Side-chain requirements for a nanobody against YafP

The target is YafP, an acetyltransferase from Erwinia. The site considered here is a surface formed by several helices, with neighbouring strands and loops. The binder is a 122-residue nanobody, numbered sequentially along its chain rather than by an antibody convention.

Target sequence: MEMIIRRYLPADFPQVIAVFRRAIRSISARDYSQQQTDAWSQADPDELRRRLDSSDVWVASHDNIIAGFTNLEAGGYLDLLFTDPEYQRNGVATLLLDKLERAAIEKGLTHIMTEASITAKPFFMQRGYQLVEQQSVVVRGQEFINFRMRKPLLSLG

Starting nanobody: QVQLQESGGGLVQPGGSLRLSCSASGSSLSEYDVGWYRQALGKQRELVANIGDKGIIYYIDSVKGRFTISRDNAKNMVYLQMNSLKPEDTAVYFCNARKSGPFFFEDSEDYWGQGTQVTVSS

The predicted pose of the binder on its target:
């Protein structure tokens, strides 16, 4: 059955927030403590909806099940990229990122910026994102190390 | 360790067809997500089609209905059938094999072929 990458619709939100929470809870204990993943996964639904509503959002859909989502904020900031654990090993994150990068090129952006988790850093490195800096952020009382990363785009050729 | 070899590129007229093949040695492709990417001169490499190790297929919008990706695990091959070719399909086409770990961002292996040229000339 074919995977579809399409624009997010407000009706997708219940599945999107469920994917967000499941993805974070499945993060390797190698990289994060249970307290960190619990804090991260407790996103306020209204806040997450506002972040999605204020950006360009795509979902990966298979048999009407949302397998993942990503968003691109104005100015070229990749805010969210999450995949459902049940769709691991189907390349969903790669498909979403390629769609987002294509959209960024079509908008005339010259680069994409993101803040990658410890877990996501190798994924972005392999796809041409370059480390700008390591930083520490606090989410609901828990400290996280993340990595500001940047990818130049060739859209100006 | 996987070695990938593309074949089947060439020069065709608009509206023509080509079938690209990606053969693998060293390991079975059955455990890999396999994608076809293309790169035109001076442009960023872009995904064209992907077939996951569980058989889930994806195409970018510009090739839907014209291109078909398929996998033959017995022959350790992945194919891209390209029909109704247009000048904008002109590019070097690369086969990519990627093995995702059990975690959604964890990639343990990523292999690329050397590419095969497809030229669609009017």
């Amino acid at each position: 059955m074919e995977m579809i990458i399409r624009r997010y619709l407000p009706a997708d939100f219940p599945q999107v927030i469920a994917v967000f929470r499941r993805a974070i809870r499945s993060i390797s204990a190698r990289d994060y403590s249970q307290q960190q993943t619990d804090a991260w996964s407790q996103a306020d639904p209204d806040e997450l909806r506002r972040r999605l509503d204020s950006s360009d959002v795509w979902v990966a859909s298979h048999d009407n099940i949302i397998a993942g989502f990503t968003n691109l904020e104005a100015g070229g900031y990749l805010d969210l990229l999450f995949t459902d654990p049940e769709y691991q090993r189907n390349g969903v994150a790669t498909l979403l990122l390629d769609k987002l990068e294509r959209a960024a090129i079509e908008k005339g952006l010259t680069h994409i910026m993101t803040e990658a988790s410890i877990t996501a850093k190798p994924f972005f490195m392999q796809r041409g994102y370059q480390l700008v800096e390591q930083q520490s952020v606090v989410v609901r009382g828990q400290e996280f190390i993340n990595f500001r990363m940047r990818k130049p785009l060739l859209s100006l050729g | 360790q996987v070695q990938l070899q593309e074949s089947g590129g060439g020069l065709v007229q608009p509206g023509g067809s080509l079938r690209l093949s990606c053969s693998a040695s060293g390991s079975s492709l059955s455990e890999y997500d396999v994608g076809w990417y293309r790169q035109a001169l001076g442009k960023q490499r872009e995904l064209v089609a992907n077939i996951g190790d569980k058989g889930i297929i994806y195409y970018i919008d510009s090739v839907k209905g014209r291109f078909t990706i398929s996998r033959d695990n017995a022959k350790n091959m992945v194919y891209l059938q390209m029909n109704s070719l247009k000048p904008e399909d002109t590019a070097v086409y690369f086969c990519n094999a990627r093995k995702s770990g059990p975690f959604f961002f964890e990639d343990s292996e990523d292999y690329w072929g050397q590419g095969t040229q497809v030229t669609v000339s009017s």

All structures and binding changes described here are computed, and none has been observed experimentally. Each variant is made from the best design so far, called the template, and compared with it.

The edit I57D alters a CDR2 residue whose backbone hydrogen-bonds to that of target M3. The predicted change in binding is negligible, and the template is retained. Aspartate keeps the bond, as a main-chain contact allows, and added contacts from binder D33 and D53 to target R89 and N90 bring no clear benefit.

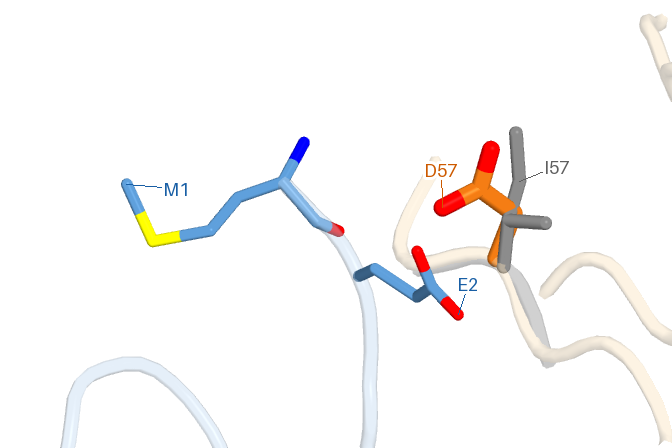
I57D beside target M1 and E2, with the old side chain in gray, the new one in orange and the target in blue. Dashes in these pictures mark polar contacts in a single prediction; some don't hold up in repeat predictions, and the text doesn't count them.

I57L puts leucine at the same backbone-bonded position. Its modelled effect on binding is an improvement, and this variant becomes the template. The bond to target M3 persists, while binder D53 now rests against target R89 and binder F104 against target F82. The leucine's own contacts do not explain the gain.

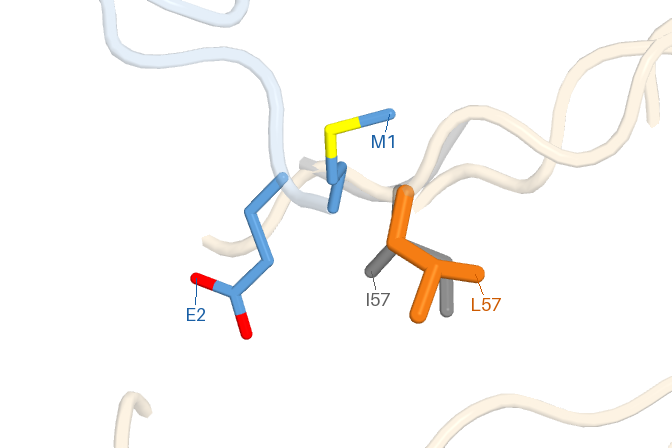
I57L beside target M1 and E2.

K54Y in CDR2 accompanies P102F in CDR3. The lysine only grazes target E86 and Q88 to N90, and the proline grazes Q88. With both edits, the complex is expected to be far less stable. No reliable binding arrangement emerges. Two aromatic rings may crowd this target loop, or losing proline may loosen CDR3.

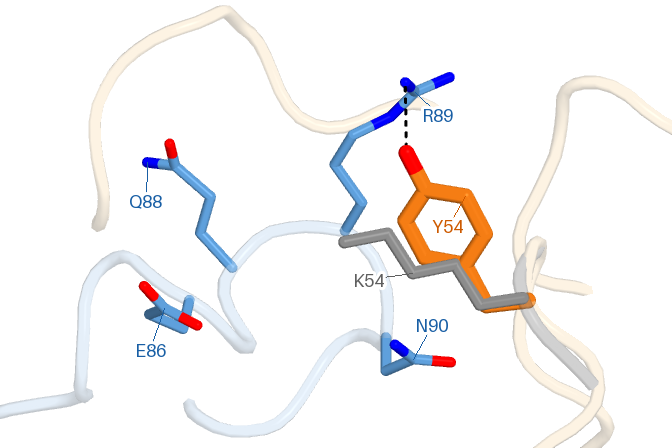
K54Y near target E86, Q88, R89 and N90.

R98N and P102H both lie in CDR3, where the arginine contacts target T94 close to the like-charged R127, and the proline skims Q88. Next to the template, this variant is predicted to bind far worse. Its placement is uncertain. Any relief of charge repulsion seems outweighed, perhaps by lost packing or by again replacing the proline.

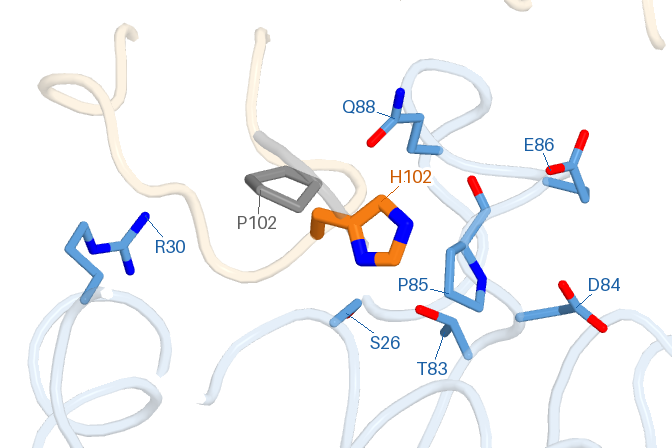
P102H, laid onto the template's pose, near target S26, R30, T83 to E86 and Q88.

G52K and Y58L change CDR2. The glycine lies lightly against target R89 and N90, while the tyrosine covers M3, I5 and L95. The computed change in binding is a large decrease, with no dependable complex. Lysine may not fit where glycine sat, and leucine may cover the hydrophobic patch less fully, but the effects cannot be separated.

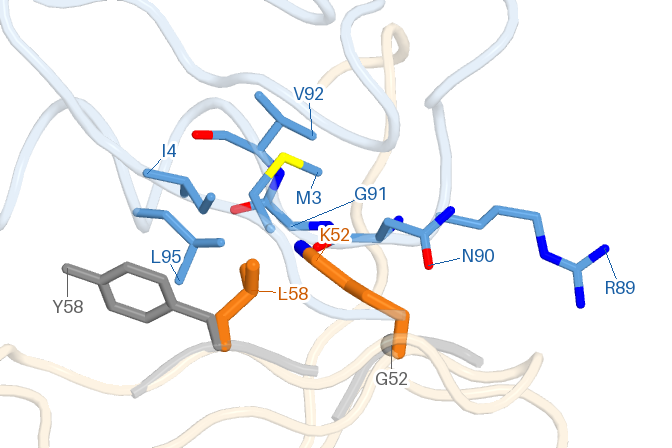
Y58L and G52K, laid onto the template's pose, near target M3, I4, R89 to V92 and L95.

D107E and S108T each add one carbon in CDR3. The aspartate's backbone hydrogen-bonds to target Q126, and the serine has no consistent partner. The predicted effect on binding is a large improvement, and both edits enter the template. E107 forms a salt bridge with target R127, while T108 still lacks a steady contact. The backbone of binder L47 gains hydrogen bonds to target D98 and R102, although binder Y37 and R98 lose contacts. Glutamate's longer reach is a plausible cause, but neither edit is tested alone.

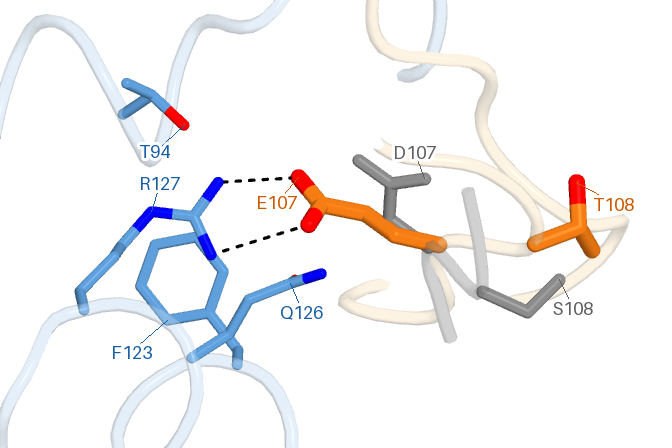
D107E and S108T near target T94, F123, Q126 and R127.

D33S shortens a CDR1 residue that lies against target N90 and hydrogen-bonds to the backbone of G91. If the binder acquires it, the complex is expected to be much less stable. Serine makes no lasting contact, and binder E46, L47 and Y58 each lose one. The aspartate probably anchors the target loop and helps position the wider interface.

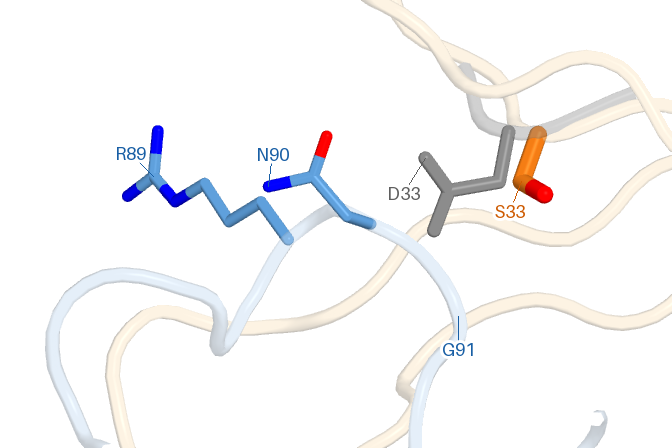
D33S beside target R89, N90 and G91.

L57T is combined with F105L. The leucine shares the backbone bond with target M3, and the CDR3 phenylalanine occupies a largely hydrophobic patch of target L81, A93, T119, A120 and F123. This variant is predicted to bind better than the template and replaces it. T57 adds hydrogen bonds to the backbone of target M1, whereas L105 reaches only A120 and F123. Binder F104 gains a backbone bond to target S26, and binder Y59 leaves target E2. The new bonds may outweigh the reduced packing, though credit cannot be assigned to either edit.

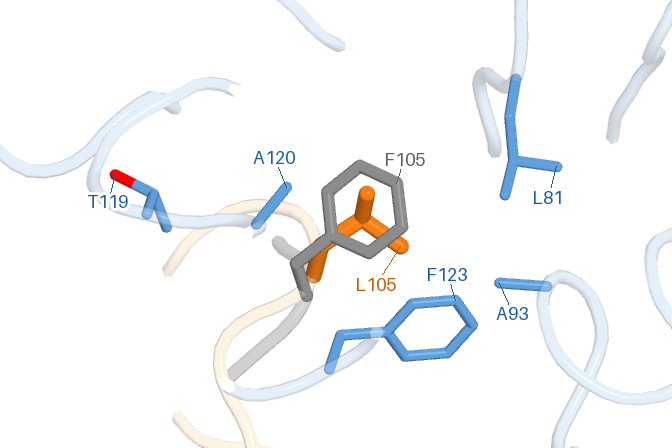
F105L among target L81, A93, T119, A120 and F123.

D53R is paired with T57L in CDR2. The aspartate lies against target R89, bonded backbone to backbone, and the threonine bonds to M1 and M3. The modelled change in binding is a steep decrease, and the binder finds no convincing position. Because leucine at 57 was tolerated earlier, the likelier cause is placing an arginine beside target R89.

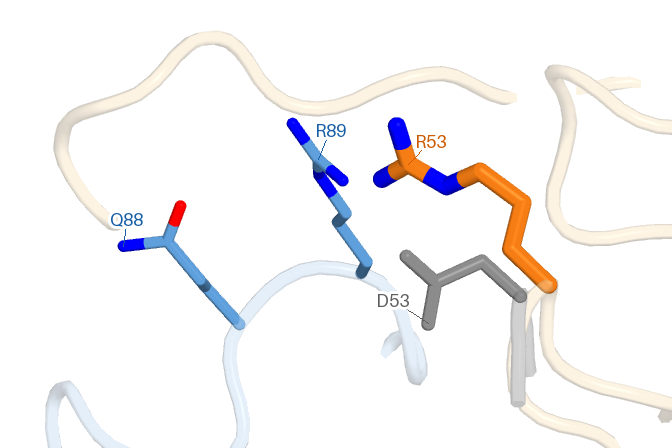
D53R beside target Q88 and R89.

I56Q and Y59W replace a CDR2 isoleucine nestled among target M3, H62, Y87 and N90, and a tyrosine that just brushes E2. Their predicted effect on binding is a large reduction, leaving the geometry unresolved. A polar amide may suit the isoleucine's niche poorly, although the bulky tryptophan could also contribute.

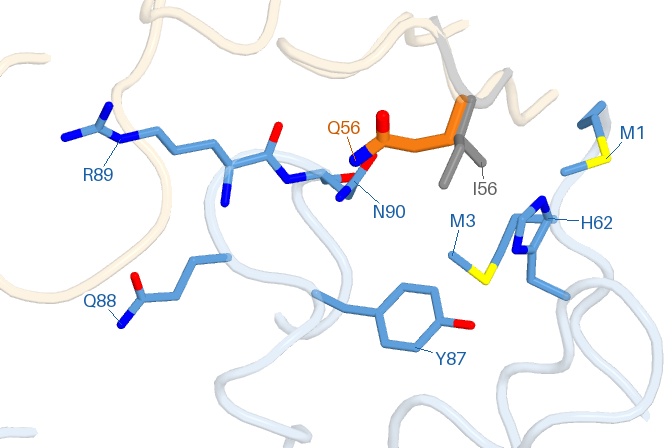
I56Q, laid onto the template's pose, near target M1, M3, H62 and Y87 to N90.

G101L adds a side chain in CDR3 where glycine has only marginal contact with target Q88. With this edit, the complex is expected to be far less stable. No trustworthy structure results, and the contacts offer no explanation. The loop may need a backbone shape that glycine readily adopts.

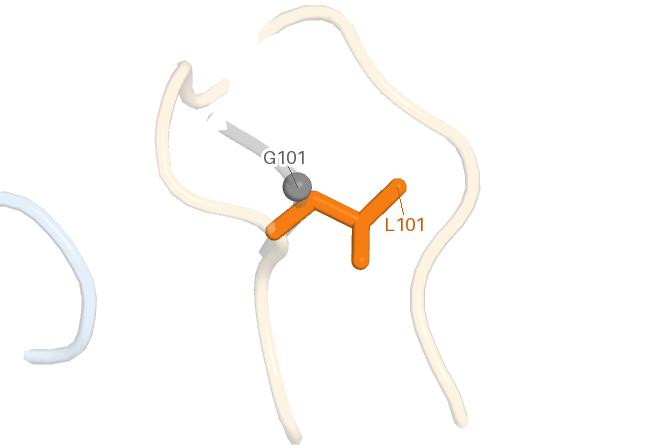
G101L, with no target residue close enough to be drawn.

Y58R replaces the ring lying over target M3, I5 and L95. Relative to the template, this variant is predicted to bind much worse, with no settled orientation. A charged group is presumably a poor substitute for an aromatic face on three nonpolar side chains.

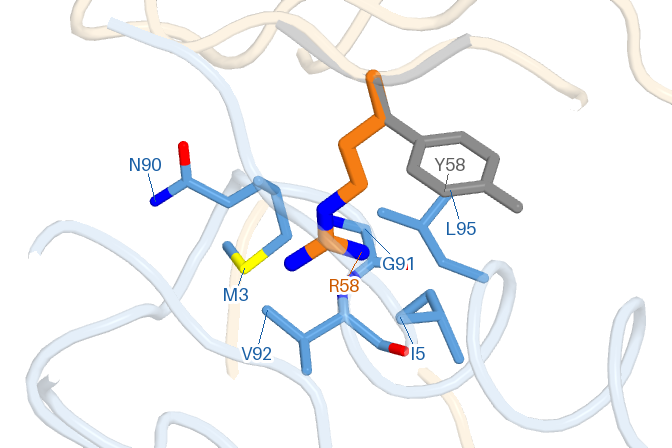
Y58R, laid onto the template's pose, near target M3, I5, N90 to V92 and L95.

N50I and G52E alter a CDR2 asparagine that touches target L95 and hydrogen-bonds to the backbone of N90, and the glycine beside R89 and N90. The computed change in binding is a large decrease, and the complex is poorly defined. Isoleucine cannot make that side-chain bond. Both charges tried at 52 accompany losses, suggesting limited room, though neither is tested alone.

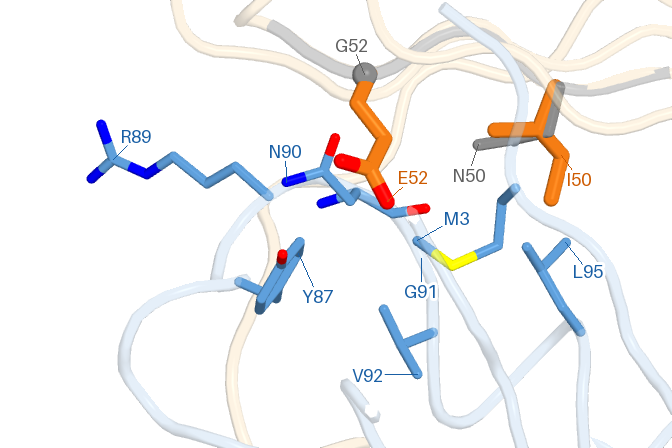
G52E and N50I, laid onto the template's pose, near target M3, Y87, R89 to V92 and L95.

I56R changes only the isoleucine among target M3, H62, Y87 and N90. Its modelled effect on binding is a severe reduction, and no credible placement is found. Like the glutamine variant, this suggests that the niche prefers a compact nonpolar side chain.

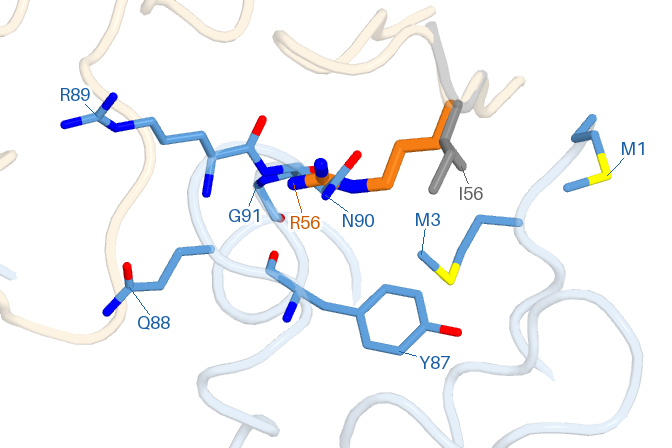
I56R, laid onto the template's pose, near target M1, M3 and Y87 to G91.

E106Y replaces a CDR3 glutamate that forms a salt bridge with target R30. Once the binder carries it, the complex is expected to be more stable, and the variant becomes the template. Y106 hydrogen-bonds to the backbone of target L81 and settles against L81, A93, T119, A120 and F123, the patch once held by binder F105. Binder E31, D33 and R98 gain contacts, while I56, D61 and F103 each lose one. Refilling the patch with a ring that also hydrogen-bonds probably repays the lost salt bridge.

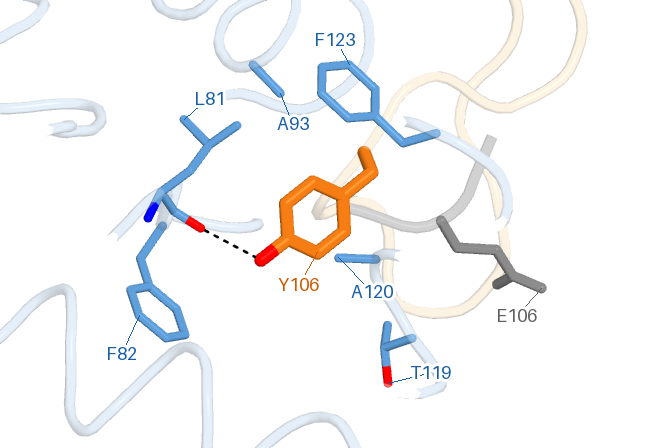
E106Y, with the old binder laid onto the new pose, among target L81, F82, A93, T119, A120 and F123.

This last template is the best design overall, carrying I57T, F105L, E106Y, D107E and S108T. It is predicted to bind far better than the starting nanobody, with a confidently modelled interface.

Final nanobody: QVQLQESGGGLVQPGGSLRLSCSASGSSLSEYDVGWYRQALGKQRELVANIGDKGITYYIDSVKGRFTISRDNAKNMVYLQMNSLKPEDTAVYFCNARKSGPFFLYETEDYWGQGTQVTVSS

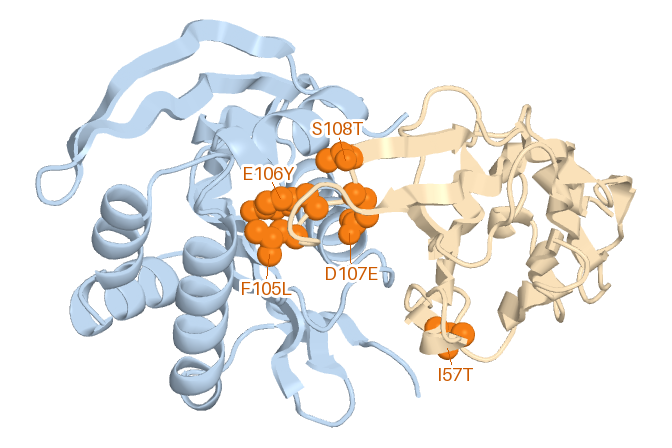
The whole final complex, with the target in pale blue, the binder in pale orange and the changed side chains as orange spheres.

The predictions favor a binder that covers two hydrophobic patches and grips the loop between them. Binder Y106 supplies an aromatic ring for the patch around target L81 and F123, while a nonpolar I56 and aromatic Y58 cover the region around target M3 and L95. The target's R89 to G91 loop is best met by aspartate at binder 33, with N50 and D53 retained. Position 57 bonds through its backbone and tolerates varied side chains. Glutamate at 107, introduced with T108, is favored near target R127, although binder D110 provides that salt bridge in the final model. The predictions argue against arginine at binder 56 or 58, serine at 33 and bulk at G101 and, less conclusively because those edits came in pairs, against arginine at 53 or replacing G52 and P102.